# A nanobody against a rhodanese-like domain

The target was a rhodanese-like domain-containing protein from a Chloroflexota bacterium. Its site consisted mainly of helices and their adjoining loops, where leucine, methionine and alanine lay among polar and acidic residues.

Target sequence: MIQEVDLQRAKELIGEGIPIVDVREQRDYDSAHVPGAVHIPLNDILMDTSILPEGDILFVCNVGVTSRVASEMALAAGRANVYNMSDGTKGWVAEGNPVDSA

Starting nanobody (VHH) sequence: DVQLVESGGGLVHPGGSLRLSCAASGRTLDLALMGWFRQAPGKDREFVAAIILIFGSTYYADSVQGRFTISRDNDKNSVYLQMNSLKPEDTAVYYCAANEKGGTGFGTRSIKYWGRGTQVTVSS

The two are predicted to dock like this:
Amino acid sequence: MIQEVDLQRAKELIGEGIPIVDVREQRDYDSAHVPGAVHIPLNDILMDTSILPEGDILFVCNVGVTSRVASEMALAAGRANVYNMSDGTKGWVAEGNPVDSA
Amino acid sequence: DVQLVESGGGLVHPGGSLRLSCAASGRTLDLALMGWFRQAPGKDREFVAAIILIFGSTYYADSVQGRFTISRDNDKNSVYLQMNSLKPEDTAVYYCAANEKGGTGFGTRSIKYWGRGTQVTVSS
């Protein structure tokens, strides 16, 4: 199942230790990303879902659209539960939350 | 087993359009992913477009985004590729591809079922 989560729920999941996968392009990830997020571009996931972390995953992109596609692909590959941050990194930043950069 | 049969290829002038079809038969209820790859002479087979059958979501290679549209007909177990604004660099053999639910993705190594291909030639 794909669970659409707002920023509050996303923070709860992150606090519980869920792996975070940022599916944006390298430039976007390097500029600003949710702390702890692992960078796996959507195209790489489409080509090979075995590169995803084990267990449940919180997918993140800019606004929740591209990360929704990643969530669908993970489910089609046999994952039981995935989470999509519907507000994305832009919402995360707009709320004043901290970010990392490369 | 699943069998994939492509059709609709041909010769077209630059700027033209073609619609490719891929008919799937056999154990098609187990399919989760379908899509198109292409291979130009002397090049590796490359991804073109995919559709996630359960959700209907589509994904495209950057080189075809905005020009090609993948779609499906659940009643006929068919997937289509509408190719508009064709360019000489689109010239290739186009292959239908499919994977089952639980497969590891749409990389060439991960694809379980391939069609035999249909030639598309864009030439003045």

All structures here were predicted, and every binding outcome was computed from them rather than measured. Residues were numbered sequentially along each chain, without an antibody numbering scheme. Each variant was compared with its parent, the best design at that point, and its mutations were kept only if it came out ahead.

## The CDR loops and the helical surface

The first variant had glycine in place of Ser57 in CDR2 and alanine in place of Gly102 in CDR3. Ser57 had hydrogen-bonded to target Glu72, and Gly102 had bonded backbone to backbone with target Ala76. Predicted binding was greatly reduced. The variant could not be placed reliably on the target, so its contacts were unknown. Losing the serine hydroxyl or restricting the glycine backbone could each have been responsible.

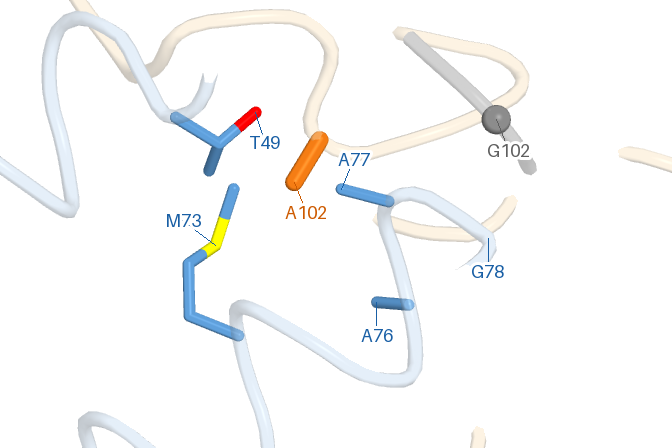
Alanine in place of Gly102, overlaid on the parent's pose near target Thr49, Met73 and Ala76 to Gly78, with the old residue gray, the new one orange and the target blue. Each close-up shows one of several predicted models, with close polar atoms joined by dashes; the text counts only contacts that most of the models share.

Next came glutamate in place of Ile54, a CDR2 residue with no consistent target contact. The mutation was predicted to be advantageous and was carried forward. Glu54 made no consistent contact either, so the contacts did not explain the gain.

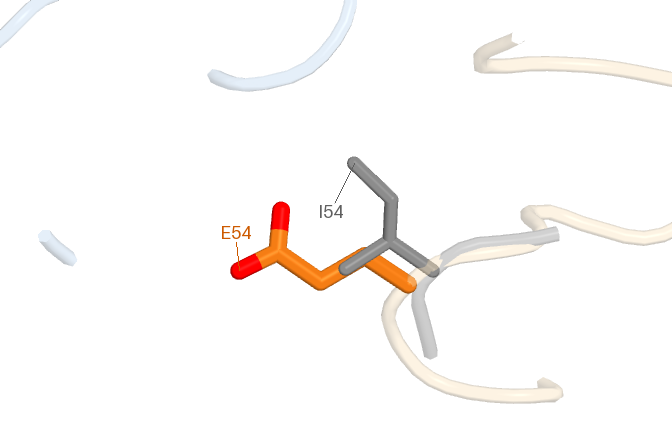
Glutamate in place of Ile54, with no target residue near enough to draw.

In CDR3, aspartate was put in place of Gly105, which had only grazed target Leu46, Met47, Thr49 and Met73. Computed binding went down. Asp105 lay against target Met47, Asp48 and Thr49 and hydrogen-bonded to the threonine. Binder Thr104 exchanged its bond to the backbone of that threonine for a different hydrogen bond, and binder Phe55 lost target Leu75. These shifts, along with repulsion from target Asp48, probably outweighed the new contacts.

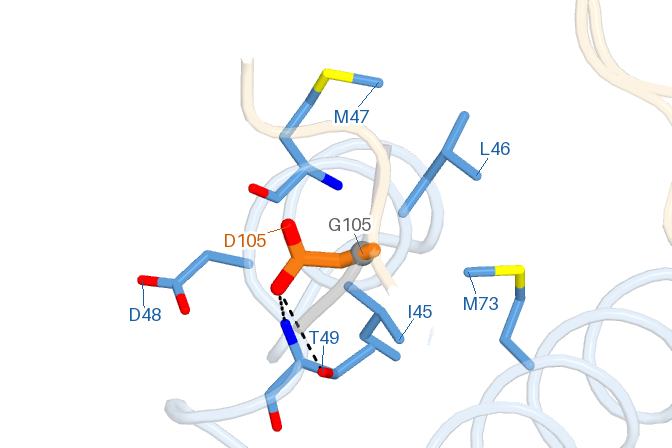
Aspartate in place of Gly105, with target Ile45 to Thr49 and Met73.

Another variant combined valine in place of Leu33 in CDR1 with glutamate in place of Thr108 in CDR3. Leu33 had rested on target Met73, while Thr108 had no regular partner. This pair came out ahead in the prediction and became part of the parent. Val33 still met target Met73, and Glu108 found no partner. Binder Thr104 gained backbone hydrogen bonding to target Thr49, while binder Phe47 and Phe106 stopped packing against target Leu46. The smaller valine may have let CDR3 settle differently, but neither mutation could be credited alone.

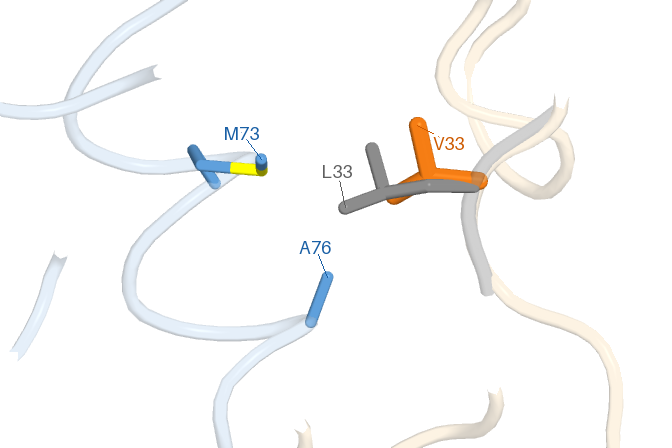
Valine in place of Leu33, beside target Met73 and Ala76.

## The CDR2 side of the interface

Methionine in place of Ser57 was tested together with proline in place of Tyr59. The serine had hydrogen-bonded to target Glu72, and the tyrosine had lain against target Asn43 and Leu46, hydrogen-bonding to the asparagine. The combination was predicted to be severely damaging, and no dependable binding pose emerged. Methionine lacked the serine hydroxyl, and proline, with no backbone NH, may have distorted the local fold. Their effects could not be separated.

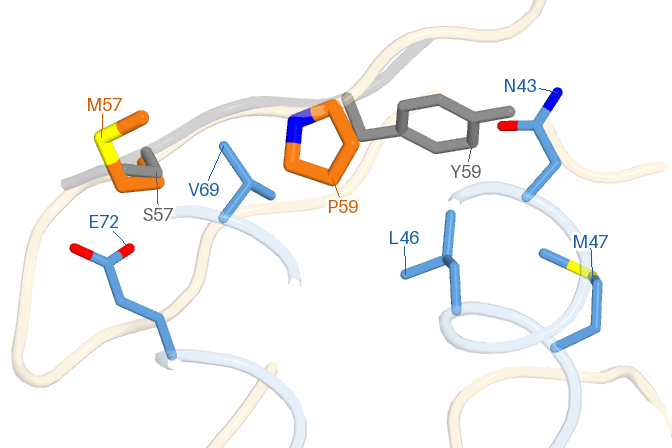
Methionine in place of Ser57 and proline in place of Tyr59, with target Asn43, Leu46, Met47, Val69 and Glu72.

Serine was then put in place of Phe55, which had nestled against target Ile2, Glu72 and Leu75. Computed binding fell sharply. Ser55 formed a hydrogen bond to target Glu72, but the packing was gone. A small polar group apparently could not make up for the broad nonpolar surface of the ring.

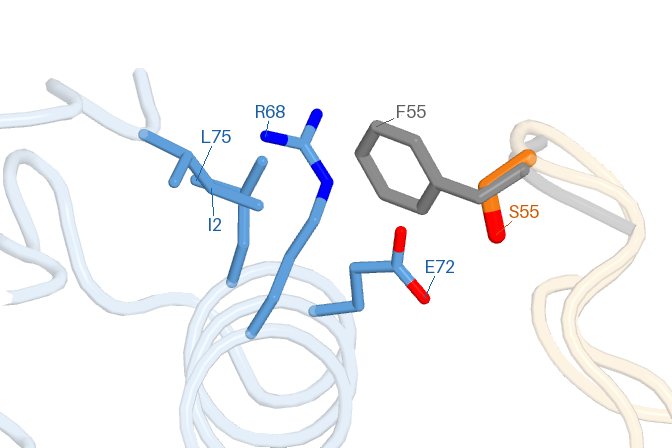
Serine in place of Phe55, among target Ile2, Arg68, Glu72 and Leu75.

## The CDR3 backbone and its neighbors

The next variant carried valine in place of Gly105, which in this parent lightly brushed target Leu46 to Thr49 and Met73. It came out far behind in the prediction. Val105 packed against target Leu46, Thr49 and Met73, and binder Phe47 and Phe106 regained their packing with that leucine. However, binder Val33 lost target Met73, and binder Thr104 lost its hydrogen bonds to target Thr49. The branched side chain seemed to act as a wedge.

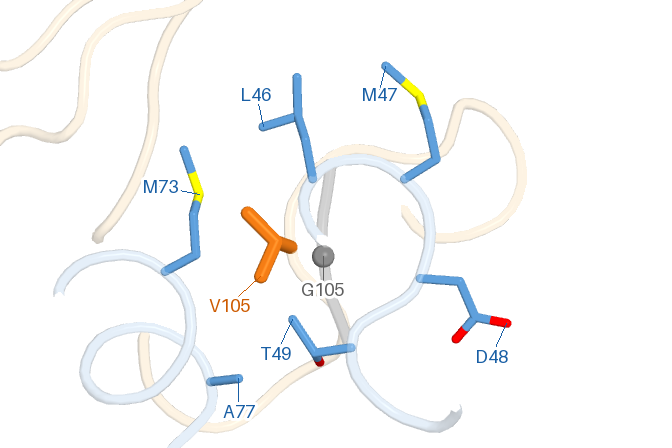
Valine in place of Gly105, with target Leu46 to Thr49, Met73 and Ala77.

Leucine in place of Gly103 was paired with valine in place of Gly107. Gly103 had skimmed target Thr49, Ala76 and Ala77, and Gly107 had shared a backbone hydrogen bond with target Met47. The pair was predicted to weaken binding greatly. Leu103 only grazed target Ala77, while Val107 leaned on target Met47 without the backbone bond. Binder Tyr59 also lost its hold on target Asn43. Added bulk at either position may have changed how the loop sat.

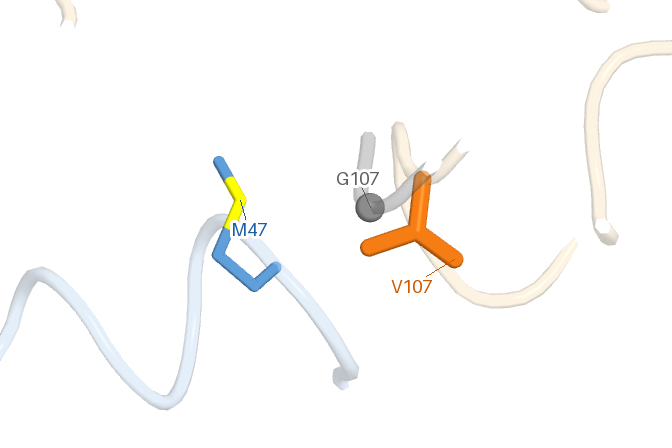
Valine in place of Gly107, beside target Met47.

A further variant had proline in place of Ile52 in CDR2 and phenylalanine in place of Thr104 in CDR3. Ile52 had packed against target Glu72 and Met73, and Thr104 had bonded through its backbone to target Thr49. Predicted binding was much reduced. Pro52 scarcely reached the isoleucine's partners, while Phe104 kept only the backbone-to-backbone bond and met target Ser50. Binder Phe47 and Tyr59 lost packing with target Met47 and Asn43, respectively. Poorer CDR2 packing was a plausible cause, though either mutation could have contributed.

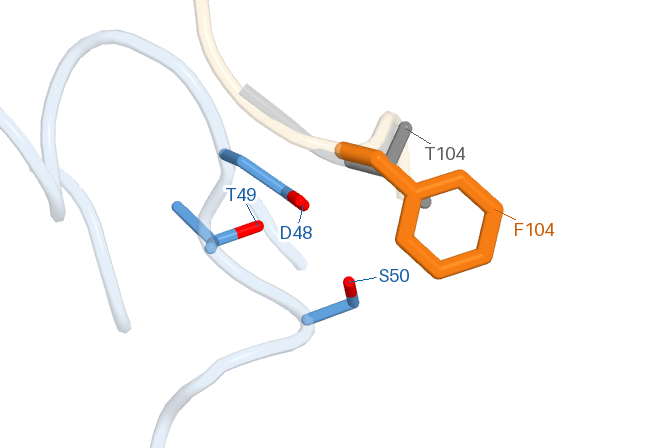
Phenylalanine in place of Thr104, near target Asp48, Thr49 and Ser50.

Aspartate was tried in place of Phe106, whose backbone had hydrogen-bonded to that of target Leu46. This mutation was predicted to be highly damaging. Asp106 held no stable contact and the binding pose moved, separating binder Phe55 from target Ile2 and breaking the bond from binder Tyr59 to target Asn43. Binder Phe37 replaced binder Phe47 against target Met47, and binder Asp62 approached the like charge of target Glu25. The ring may have supported the shape of CDR3.

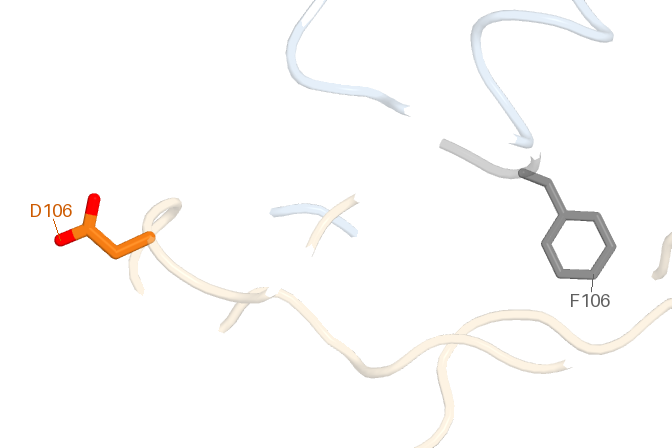
Aspartate in place of Phe106, with the parent overlaid on the new pose and no target residue close enough to draw.

Leucine in place of Val33, a return to the starting residue, came with leucine in place of Gly102. Val33 had touched target Met73, and Gly102 had bonded to the backbone of target Ala76. The variant came out behind in the prediction. Both contacts survived and Leu102 added packing against target Gly78, but binder Thr104 lost the bonding to target Thr49 that had appeared with Val33 and Glu108. That loss may have mattered, although the responsible mutation was not isolated.

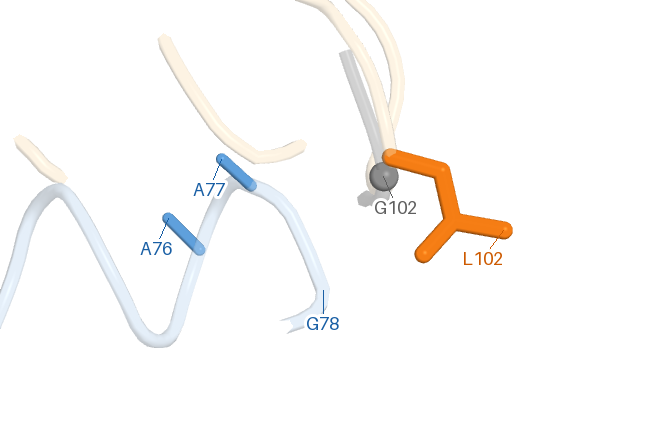
Leucine in place of Gly102, beside target Ala76, Ala77 and Gly78.

## Along the target from Leu42 to Ser50

Farther along CDR3, tyrosine was put in place of Ser110, which had made only glancing contact with target Met47. Predicted binding was improved, and this variant became the parent. Tyr110 packed against target Asp48 and hydrogen-bonded to it. Its greater reach probably let it offer both a ring surface and a hydrogen-bond donor to an acidic residue that serine had not engaged.

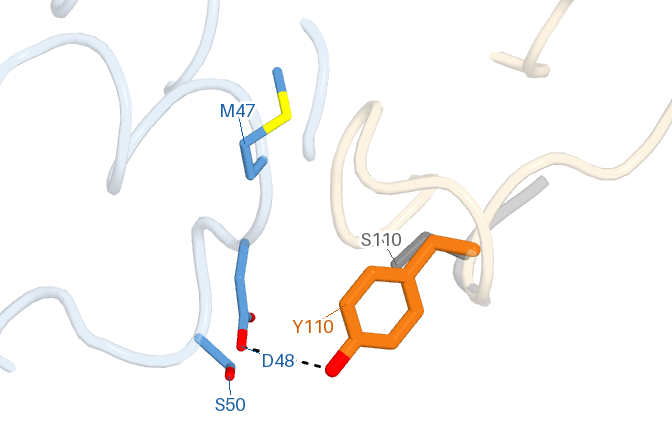
Tyrosine in place of Ser110, with target Met47, Asp48 and Ser50.

Asparagine in place of Phe106 again altered the residue bonded to the backbone of target Leu46. Computed binding dropped steeply. Asn106 had no lasting contact, the pose shifted, and binder Phe47, Phe55 and Tyr59 lost the same interactions as with aspartate. Because asparagine was neutral, charge alone could not explain both results. Loss of the large hydrophobic ring was the likelier common cause.

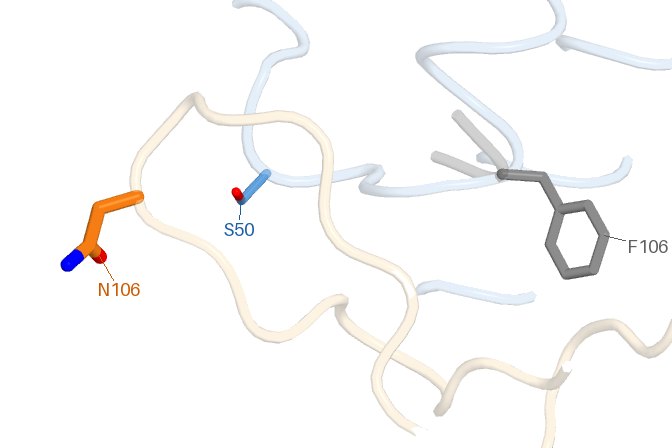
Asparagine in place of Phe106, near target Ser50, with the parent overlaid on the new pose.

Leucine was then tested in place of Gly105, still in faint contact with target Leu46 to Thr49 and Met73. It was predicted to weaken binding severely. Leu105 pressed against target Leu46, Thr49, Met73 and Ala76, but binder Val33 lost target Met73, and binder Tyr59 and Thr104 lost hydrogen bonding to target Asn43 and Thr49, respectively. As with valine, the new packing appeared to displace existing interactions.

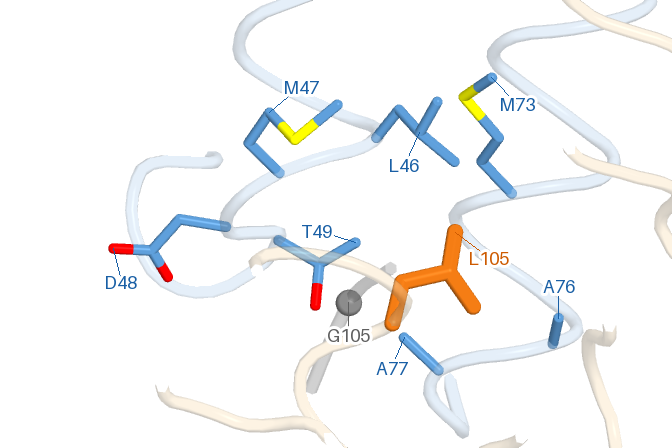
Leucine in place of Gly105, with target Leu46 to Thr49, Met73, Ala76 and Ala77.

Back in CDR2, asparagine was put in place of Tyr59, which had covered target Leu42, Asn43 and Leu46 and hydrogen-bonded to Asn43. The mutation was predicted to be tolerated, with binding about unchanged, so the parent kept its tyrosine. Asn59 preserved the hydrogen bond and the contact with target Leu46, while binder Ser57 gained packing against target Val69. Together these may have made the ring dispensable.

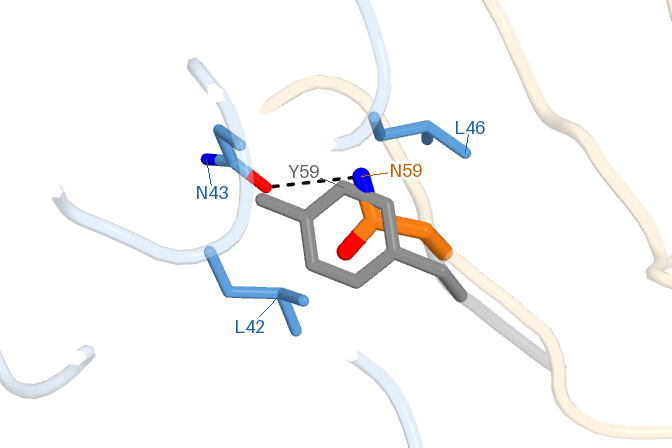
Asparagine in place of Tyr59, beside target Leu42, Asn43 and Leu46.

Asparagine in place of Gly105 brought a neutral, polar side chain to the CDR3 position that had skirted target Leu46 to Thr49 and Met73. This variant fell far behind in the prediction. Asn105 packed against target Leu46 and Thr49, while binder Val33 lost target Met73 and binder Thr104 lost its bonds to target Thr49. Acidic, nonpolar and neutral polar replacements had all fared worse, suggesting a need for glycine's small size or backbone freedom.

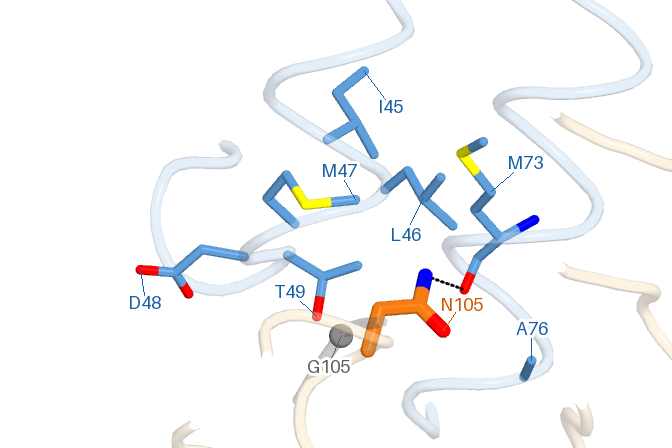
Asparagine in place of Gly105, with target Ile45 to Thr49, Met73 and Ala76.

Isoleucine in place of Val33 was combined with serine in place of Tyr110. Val33 had rested on target Met73, and Tyr110 had packed and hydrogen-bonded with target Asp48. Computed binding went down. Ile33 met target Ala76 instead of Met73, and Ser110 merely brushed target Met47. Undoing the tyrosine's earlier gain probably contributed, while the isoleucine's own effect remained unknown.

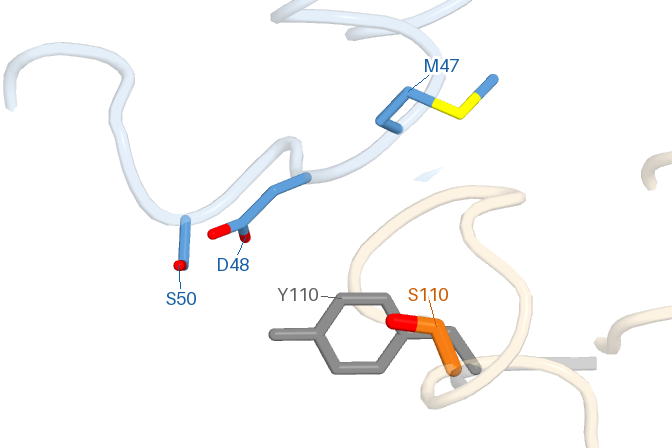
Serine in place of Tyr110, with target Met47, Asp48 and Ser50.

## The interface as a whole

The best design carried glutamate in place of Ile54, valine in place of Leu33, glutamate in place of Thr108 and tyrosine in place of Ser110. Its predicted binding was greatly improved over the start, and its interface was modelled with confidence.

Final sequence: DVQLVESGGGLVHPGGSLRLSCAASGRTLDLAVMGWFRQAPGKDREFVAAIILEFGSTYYADSVQGRFTISRDNDKNSVYLQMNSLKPEDTAVYYCAANEKGGTGFGERYIKYWGRGTQVTVSS

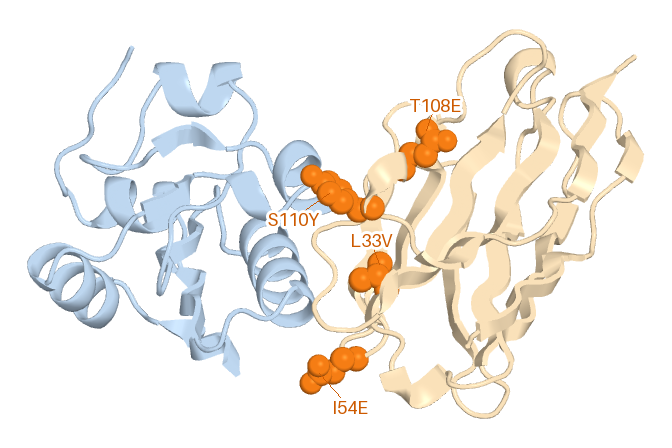
The final complex, with the target pale blue, the binder pale orange and side chains that differed from the start as orange spheres.

The predictions favored a CDR3 that bound largely through its backbone, with binder Gly102, Thr104, Phe106 and Gly107 bonded to target Ala76, Thr49, Leu46 and Met47, respectively. Within that loop they preferred glycine at 105, phenylalanine over smaller polar residues at 106, and tyrosine at 110 to reach target Asp48. Binder Arg109, which was never mutated, formed a salt bridge with the same aspartate.

Elsewhere on the binder, the favored design set nonpolar Val33 and Ile52 against target Met73, framework Phe47 against target Met47, and the Phe55 ring against target Ile2, Glu72 and Leu75. Binder Ser57 hydrogen-bonded to target Glu72, and position 59 accepted either tyrosine or asparagine as a partner for target Asn43. Glutamate was favored at binder position 54 without an evident contact.

The predictions argued against adding a side chain at binder position 105, especially where it displaced neighboring contacts, and against trading Phe55 or Phe106 for small polar residues. Prolines in CDR2, replacements of Ser57 and larger residues at the other CDR3 glycines were also disfavored, though only as parts of paired mutations.